# A minibinder against an acyl-CoA thioester hydrolase

The target is an acyl-CoA thioester hydrolase from Opitutae, possibly a single domain of it. All structures and binding effects here are computed, and none has been checked by experiment.

Target: MIRSETDIRVRYAETDAMGFVHHANYLIWFELARIEMLDALDMPYQKMEEQGYLLPVLKAELNYKQAAYFDDRLKVFCYVKEKPKVRIVIEYEVFRGATMLCSGSTEHAFINREGQPVRPVKSVMESFAQAIDSN

Starting binder: GIYEFDEPNADLFLDGRIIRAPARVIIRIDRDDDGNAVTITTTAYYRDPKLGFLMALTIRERFEFN

Predicted complex (target, then binder):
Amino acid sequence: MIRSETDIRVRYAETDAMGFVHHANYLIWFELARIEMLDALDMPYQKMEEQGYLLPVLKAELNYKQAAYFDDRLKVFCYVKEKPKVRIVIEYEVFRGATMLCSGSTEHAFINREGQPVRPVKSVMESFAQAIDSN
Amino acid sequence: GIYEFDEPNADLFLDGRIIRAPARVIIRIDRDDDGNAVTITTTAYYRDPKLGFLMALTIRERFEFN
Repeated sequence: MIRSETDIRVRYAETDAMGFVHHANYLIWFELARIEMLDALDMPYQKMEEQGYLLPVLKAELNYKQAAYFDDRLKVFCYVKEKPKVRIVIEYEVFRGATMLCSGSTEHAFINREGQPVRPVKSVMESFAQAIDSN
Repeated sequence: GIYEFDEPNADLFLDGRIIRAPARVIIRIDRDDDGNAVTITTTAYYRDPKLGFLMALTIRERFEFN
């Protein structure tokens, strides 16, 4: 499987008056982790868009288990366990030390500029498959 | 419960972009049978301004109580 890891330090802008993180920030942290994973695979969003396709989010699932607070040092893990087809599923975990704060997933479609579902070009599919098989 | 409304300026998170668009929003709130969690399922139906097609985004959030 593909596995990626991103460090986050919680900022004041991400917290409310009670001192804990607004839940919407987990989607932003998932996005950051996903971007770093795609960069490491040499498939950043800009490169895919130049090749004529987009990767919109269709569905997100989040399981909030414990609160995060200002200045927490978090690790965001990002996984791709299954080879993509027209869709790709990405899984996430957010940890403070050994404590899981959140788990979740996002499901994305590969679409062309006309909004039609497409299979990505063979080279992109092979890159995902090789990365999944090598881990 | 189910709540359904039109949001003229929905903030739709789409892969590193926030798209502000009119959306029809449906929110479903469910409590776990044992009372240990609440699940909020939000579906937004919107016309993607770049693609021109009707799209849907579903976000499901489960809040666990310790």

The binder's sixth strand pairs with a target strand, forming backbone hydrogen bonds to target Leu58, Ala60, Leu62 and Tyr64. Binder Glu61 and Phe63 lie against target Tyr64. Elsewhere, binder Phe13 and Asp15 meet target helices, and binder Leu51 and Phe53 rest on target loops. This design is the first lead, and each candidate makes substitutions in the current lead.

1. With leucine 57 to tryptophan and asparagine 66 to glutamate, predicted binding is weaker. Tryptophan covers more of the target strand, but the binder's last residue loses its hydrogen bond to the backbone of target Lys65. Either substitution could be responsible.

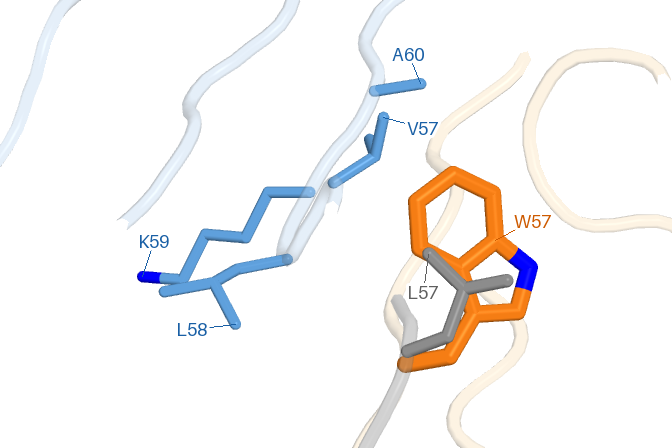
Leucine 57 to tryptophan, with the old side chain gray, the new one orange and target Val57 through Ala60 blue. Each close-up shows one of several predicted models, with close polar atoms joined by dashes; a bond that most other predictions lack is treated as absent in the text.

2. Glutamate 64 to arginine leaves predicted binding about level. This loop residue loses its backbone bond to target Tyr64, and its salt bridge with target Lys65 becomes a meeting of like charges. The contacts do not explain the tolerance.

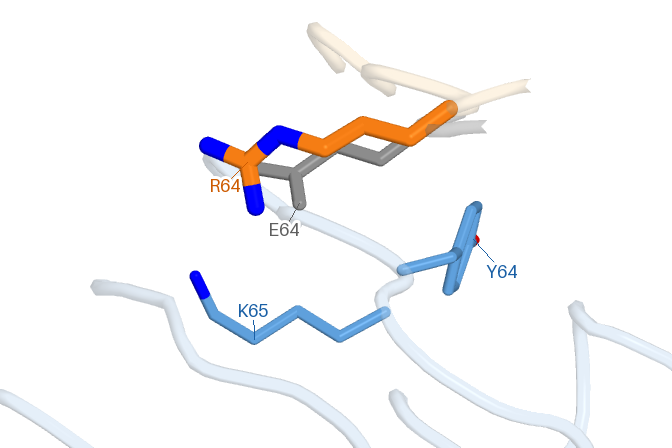
Glutamate 64 to arginine, beside target Tyr64 and Lys65.

3. Lysine 50 to arginine, arginine 60 to asparagine and phenylalanine 63 to tyrosine together come out behind in the prediction. Binder position 60 pairs farther along the target strand, and the ring at 63 leaves target His23 and Tyr64, suggesting a costly slip in strand alignment.

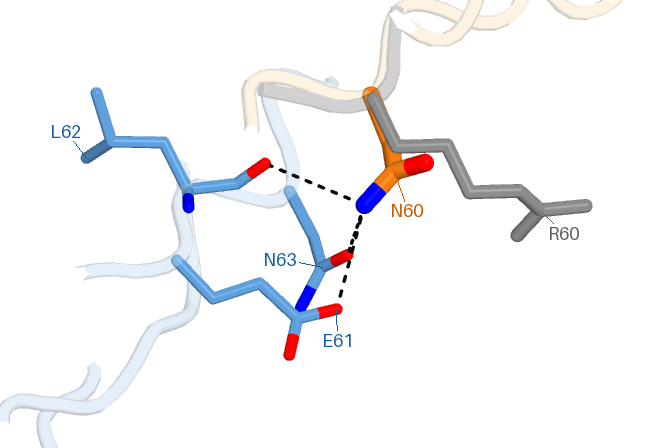
Arginine 60 to asparagine near target Glu61 through Asn63, with the old binder overlaid on the new pose.

4. Arginine 62 to tryptophan is predicted to weaken binding. The binder shifts, and this strand position loses its backbone bonds to target Leu62 and Tyr64. The bulky ring may not fit the original pairing.

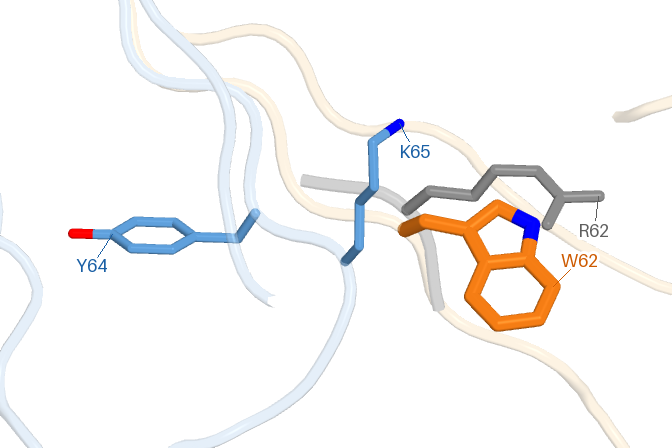
Arginine 62 to tryptophan near target Tyr64 and Lys65, with the old binder overlaid on the new pose.

5. Aspartate 15 to glycine with phenylalanine 53 to asparagine makes little predicted difference. A salt bridge to target Arg34 disappears, while the asparagine gains a hydrogen bond to the backbone of target Gly115, perhaps in compensation.

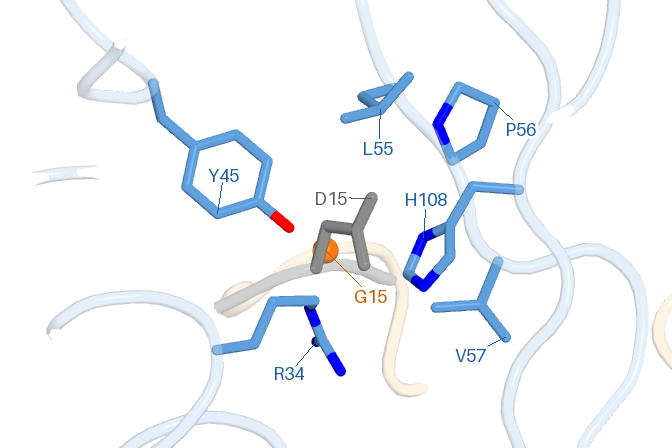
Aspartate 15 to glycine, near target Arg34, Tyr45 and Pro56.

6. The candidate with aspartate 48 to leucine, arginine 60 to valine and phenylalanine 63 to tryptophan is predicted to bind more tightly and becomes the current lead. Valine, a natural strand former, keeps the backbone pairing and touches target Glu61. Tryptophan stays against target His23 and Tyr64, while the leucine makes no lasting target contact. Binder Phe13 gains a backbone bond to target Val57. No single substitution can be credited.

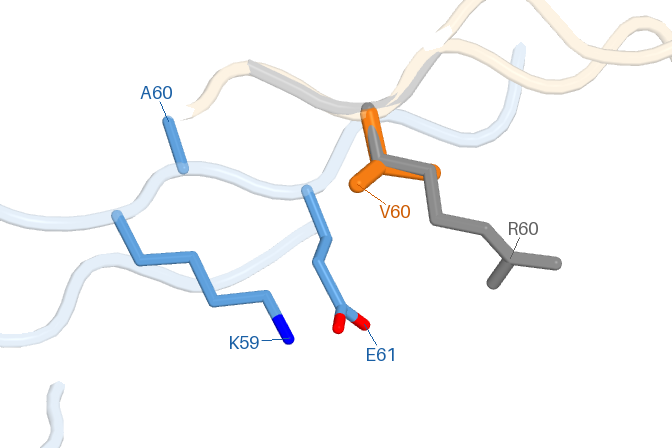
Arginine 60 to valine, opposite target Lys59 through Glu61.

7. After leucine 51 to isoleucine, predicted binding is essentially unchanged. Both side chains merely graze the target loop at Glu114 and Gly115, so shape probably matters little here.

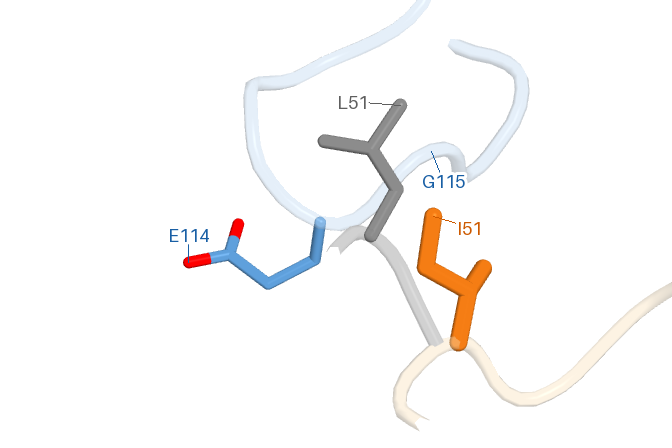
Leucine 51 to isoleucine near target Glu114 and Gly115, with the old binder overlaid on the new pose.

8. Leucine 14 to isoleucine, methionine 55 to phenylalanine and valine 60 to arginine roughly tie with the current lead in the prediction. The hydrophobic replacements keep their contacts around target Pro56, and arginine preserves the backbone pairing, so valine appears dispensable in this combination.

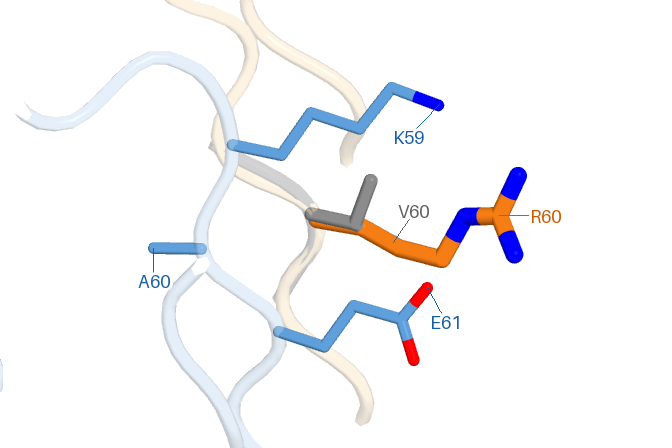
Valine 60 to arginine, opposite target Lys59 through Glu61.

9. Phenylalanine 53 to tryptophan with leucine 57 to methionine leaves predicted binding much the same. Tryptophan withdraws from target Ile111, Glu114 and Gly115, and methionine keeps target Val57 but not Leu58. The lost contacts seem to contribute little.

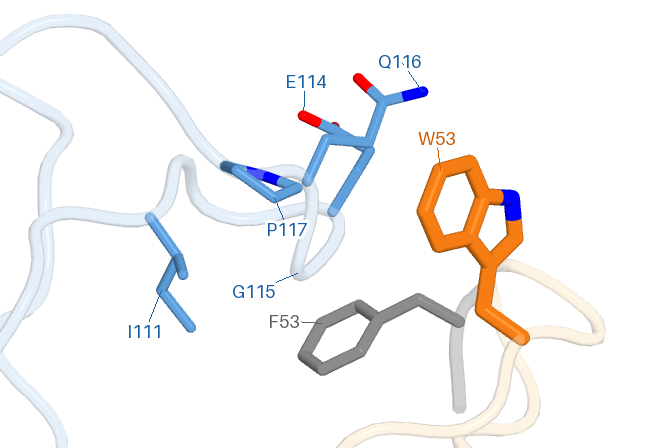
Phenylalanine 53 to tryptophan, near target Ile111, Gly115 and Pro117.

10. Leucine 51 to lysine with glutamate 61 to tryptophan comes out far behind in the prediction. The glutamate hydrogen-bonds to target Tyr64 in the current lead, but this candidate cannot be placed reliably, so its contacts are unknown.

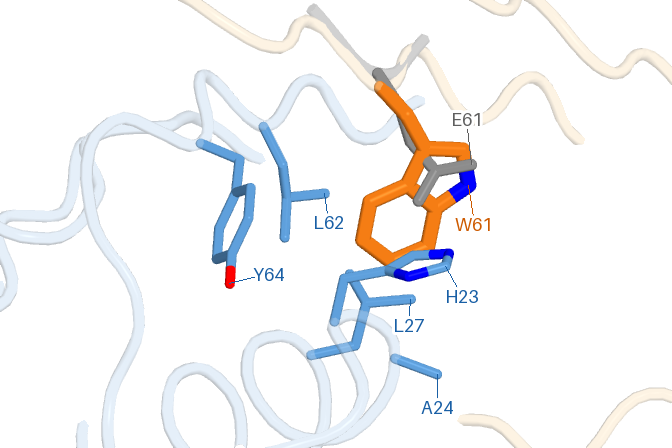
Glutamate 61 to tryptophan, with target His23, Leu27 and Tyr64.

11. Phenylalanine 13 to glutamine is expected to give a weaker binder. The ring lies against target Leu27 and Val57, whereas glutamine finds no stable partner, apparently surrendering hydrophobic contact without replacing it.

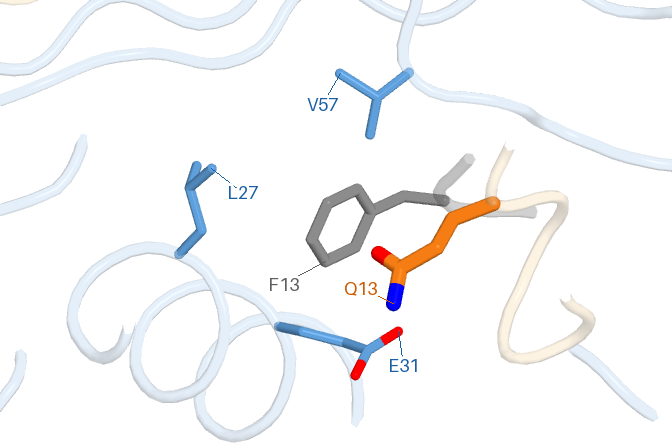
Phenylalanine 13 to glutamine, near target Leu27, Glu31 and Val57.

12. Methionine 55 to alanine with glutamate 64 to leucine is predicted to weaken binding. The short alanine no longer reaches target Pro56 and Leu58. Leucine keeps the backbone bond but forfeits the salt bridge to target Lys65. Since candidate 2 tolerates losing that bridge, alanine is the likelier cause.

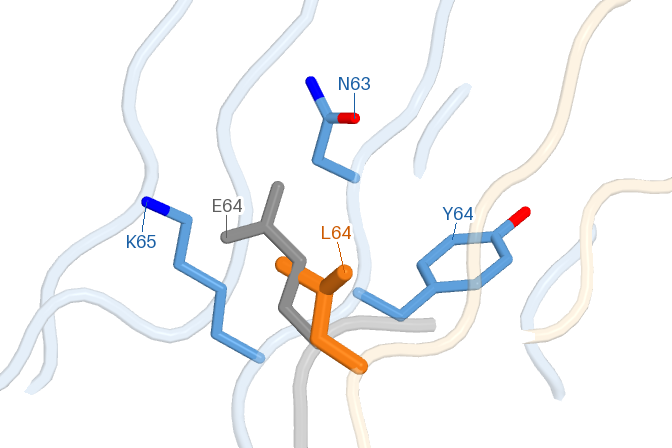
Glutamate 64 to leucine, beside target Asn63 through Lys65.

13. With glutamate 61 to isoleucine, predicted binding is far weaker. Again no reliable placement emerges, now from this strand position alone. Neither replacement tried here can accept a side-chain hydrogen bond from target Tyr64, which plausibly explains both results.

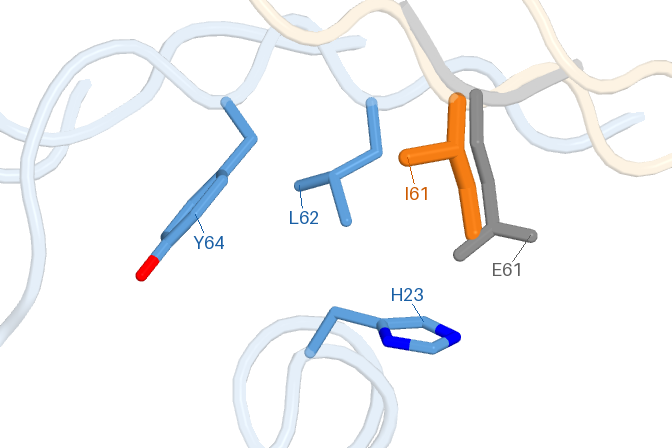
Glutamate 61 to isoleucine, with target His23, Leu62 and Tyr64.

14. Aspartate 15 to asparagine with tryptophan 63 to phenylalanine comes out ahead in the prediction and becomes the current lead. Aspartate sits near the like charge of target Glu49, whereas the neutral amide hydrogen-bonds to it and to the backbone of target Tyr53. Relieved repulsion is a plausible cause, though the restored phenylalanine, still against target His23 and Tyr64, may contribute.

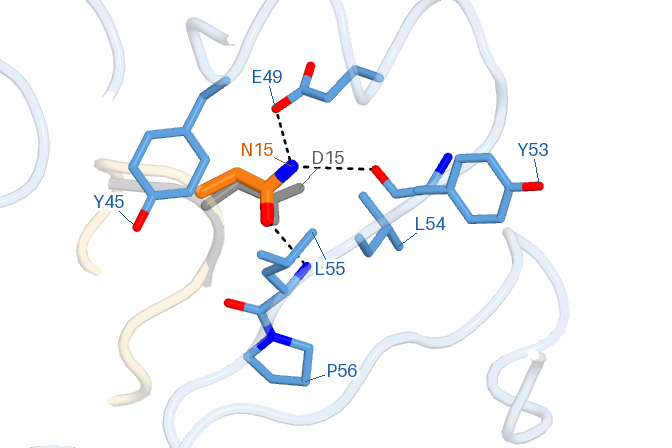
Aspartate 15 to asparagine, among target Tyr45, Glu49 and Tyr53.

15. Phenylalanine 13 to arginine is predicted to strengthen binding and is carried forward. The position trades target Leu27 and Val57 for contact with target Ile28 and a salt bridge to target Glu31. Length and positive charge probably let arginine engage this helix where glutamine cannot.

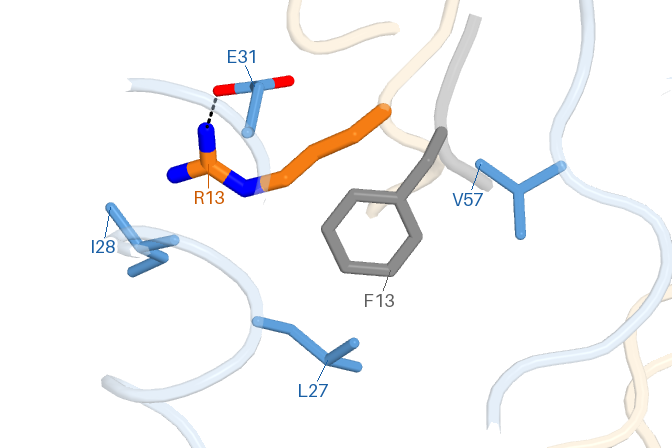
Phenylalanine 13 to arginine, near target Ile28 and Glu31.

16. The candidate with asparagine 15 to glycine and methionine 55 to phenylalanine is predicted to bind more weakly. Phenylalanine adds contact with target Leu58, but glycine loses the hydrogen bonds to target Glu49 and Leu55. Glycine may be tolerated in candidate 5 because there it replaces a less suitable aspartate.

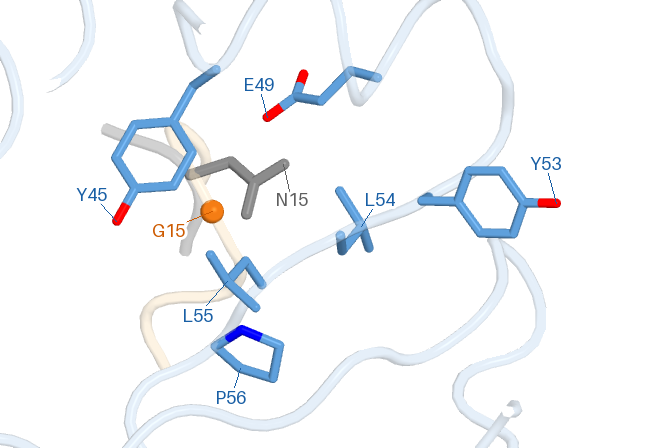
Asparagine 15 to glycine, among target Tyr45, Glu49 and Leu55.

17. Asparagine 15 to glutamate with arginine 62 to tyrosine is expected to give a much weaker binder. Glutamate leaves target Glu49 and bridges to target Arg34, but lies near the like charge of target Glu31. Tyrosine keeps the backbone pairing yet loses the salt bridge to target Glu61 and the hydrogen bond to target Asn63. Both substitutions may cost.

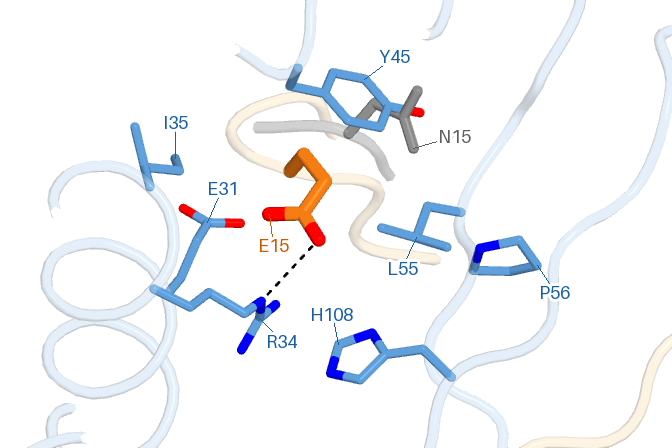
Asparagine 15 to glutamate, near target Glu31, Arg34 and Tyr45.

18. Leucine 14 to glutamate with arginine 62 to lysine falls far behind in the prediction. Glutamate brings charge to a hydrophobic patch and loses target Leu54, while neighboring binder Asn15 releases target Glu49. Lysine, although positive, does not reproduce arginine's polar bonds to target Glu61 and Asn63. The effects cannot be separated.

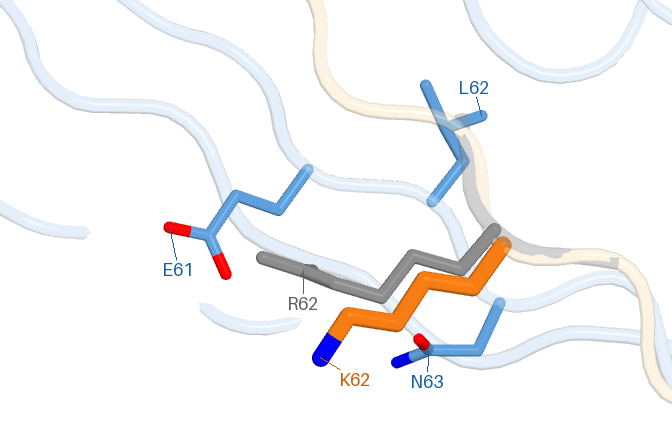
Arginine 62 to lysine, opposite target Glu61 through Asn63.

The best design is candidate 15, with a confidently modeled interface and far stronger predicted binding than the start. It carries phenylalanine 13 to arginine, aspartate 15 to asparagine, aspartate 48 to leucine and arginine 60 to valine.

Final binder: GIYEFDEPNADLRLNGRIIRAPARVIIRIDRDDDGNAVTITTTAYYRLPKLGFLMALTIVERFEFN

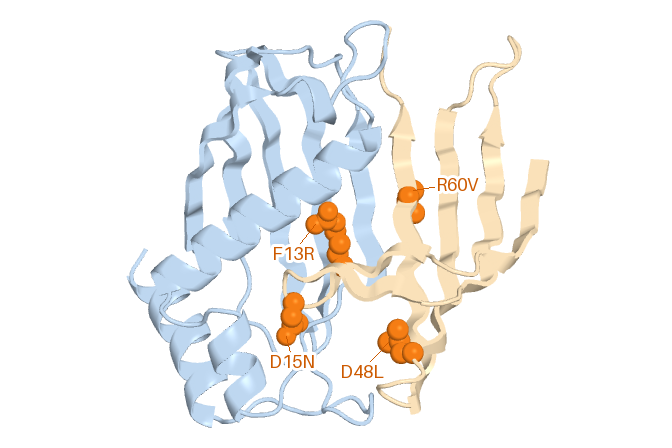
The final complex, with the target pale blue, the binder pale orange and side chains that differ from the start as orange spheres.

The predictions favor a binder strand paired along target Leu58 through Tyr64, with binder Glu61 hydrogen-bonded to target Tyr64. At the target's helices, they favor binder Arg13 facing target Glu31. Partly on the evidence of combined substitutions, they also favor a neutral amide at binder position 15, hydrophobic side chains at 14 and 55, arginine at 62, and phenylalanine or tryptophan at 63. Binder positions 51, 53 and 64 appear more permissive. The predictions argue against hydrophobic replacements at binder position 61, tryptophan at 62 and glutamine at 13, and less certainly against acidic residues at 14 or 15 and a short side chain at 55.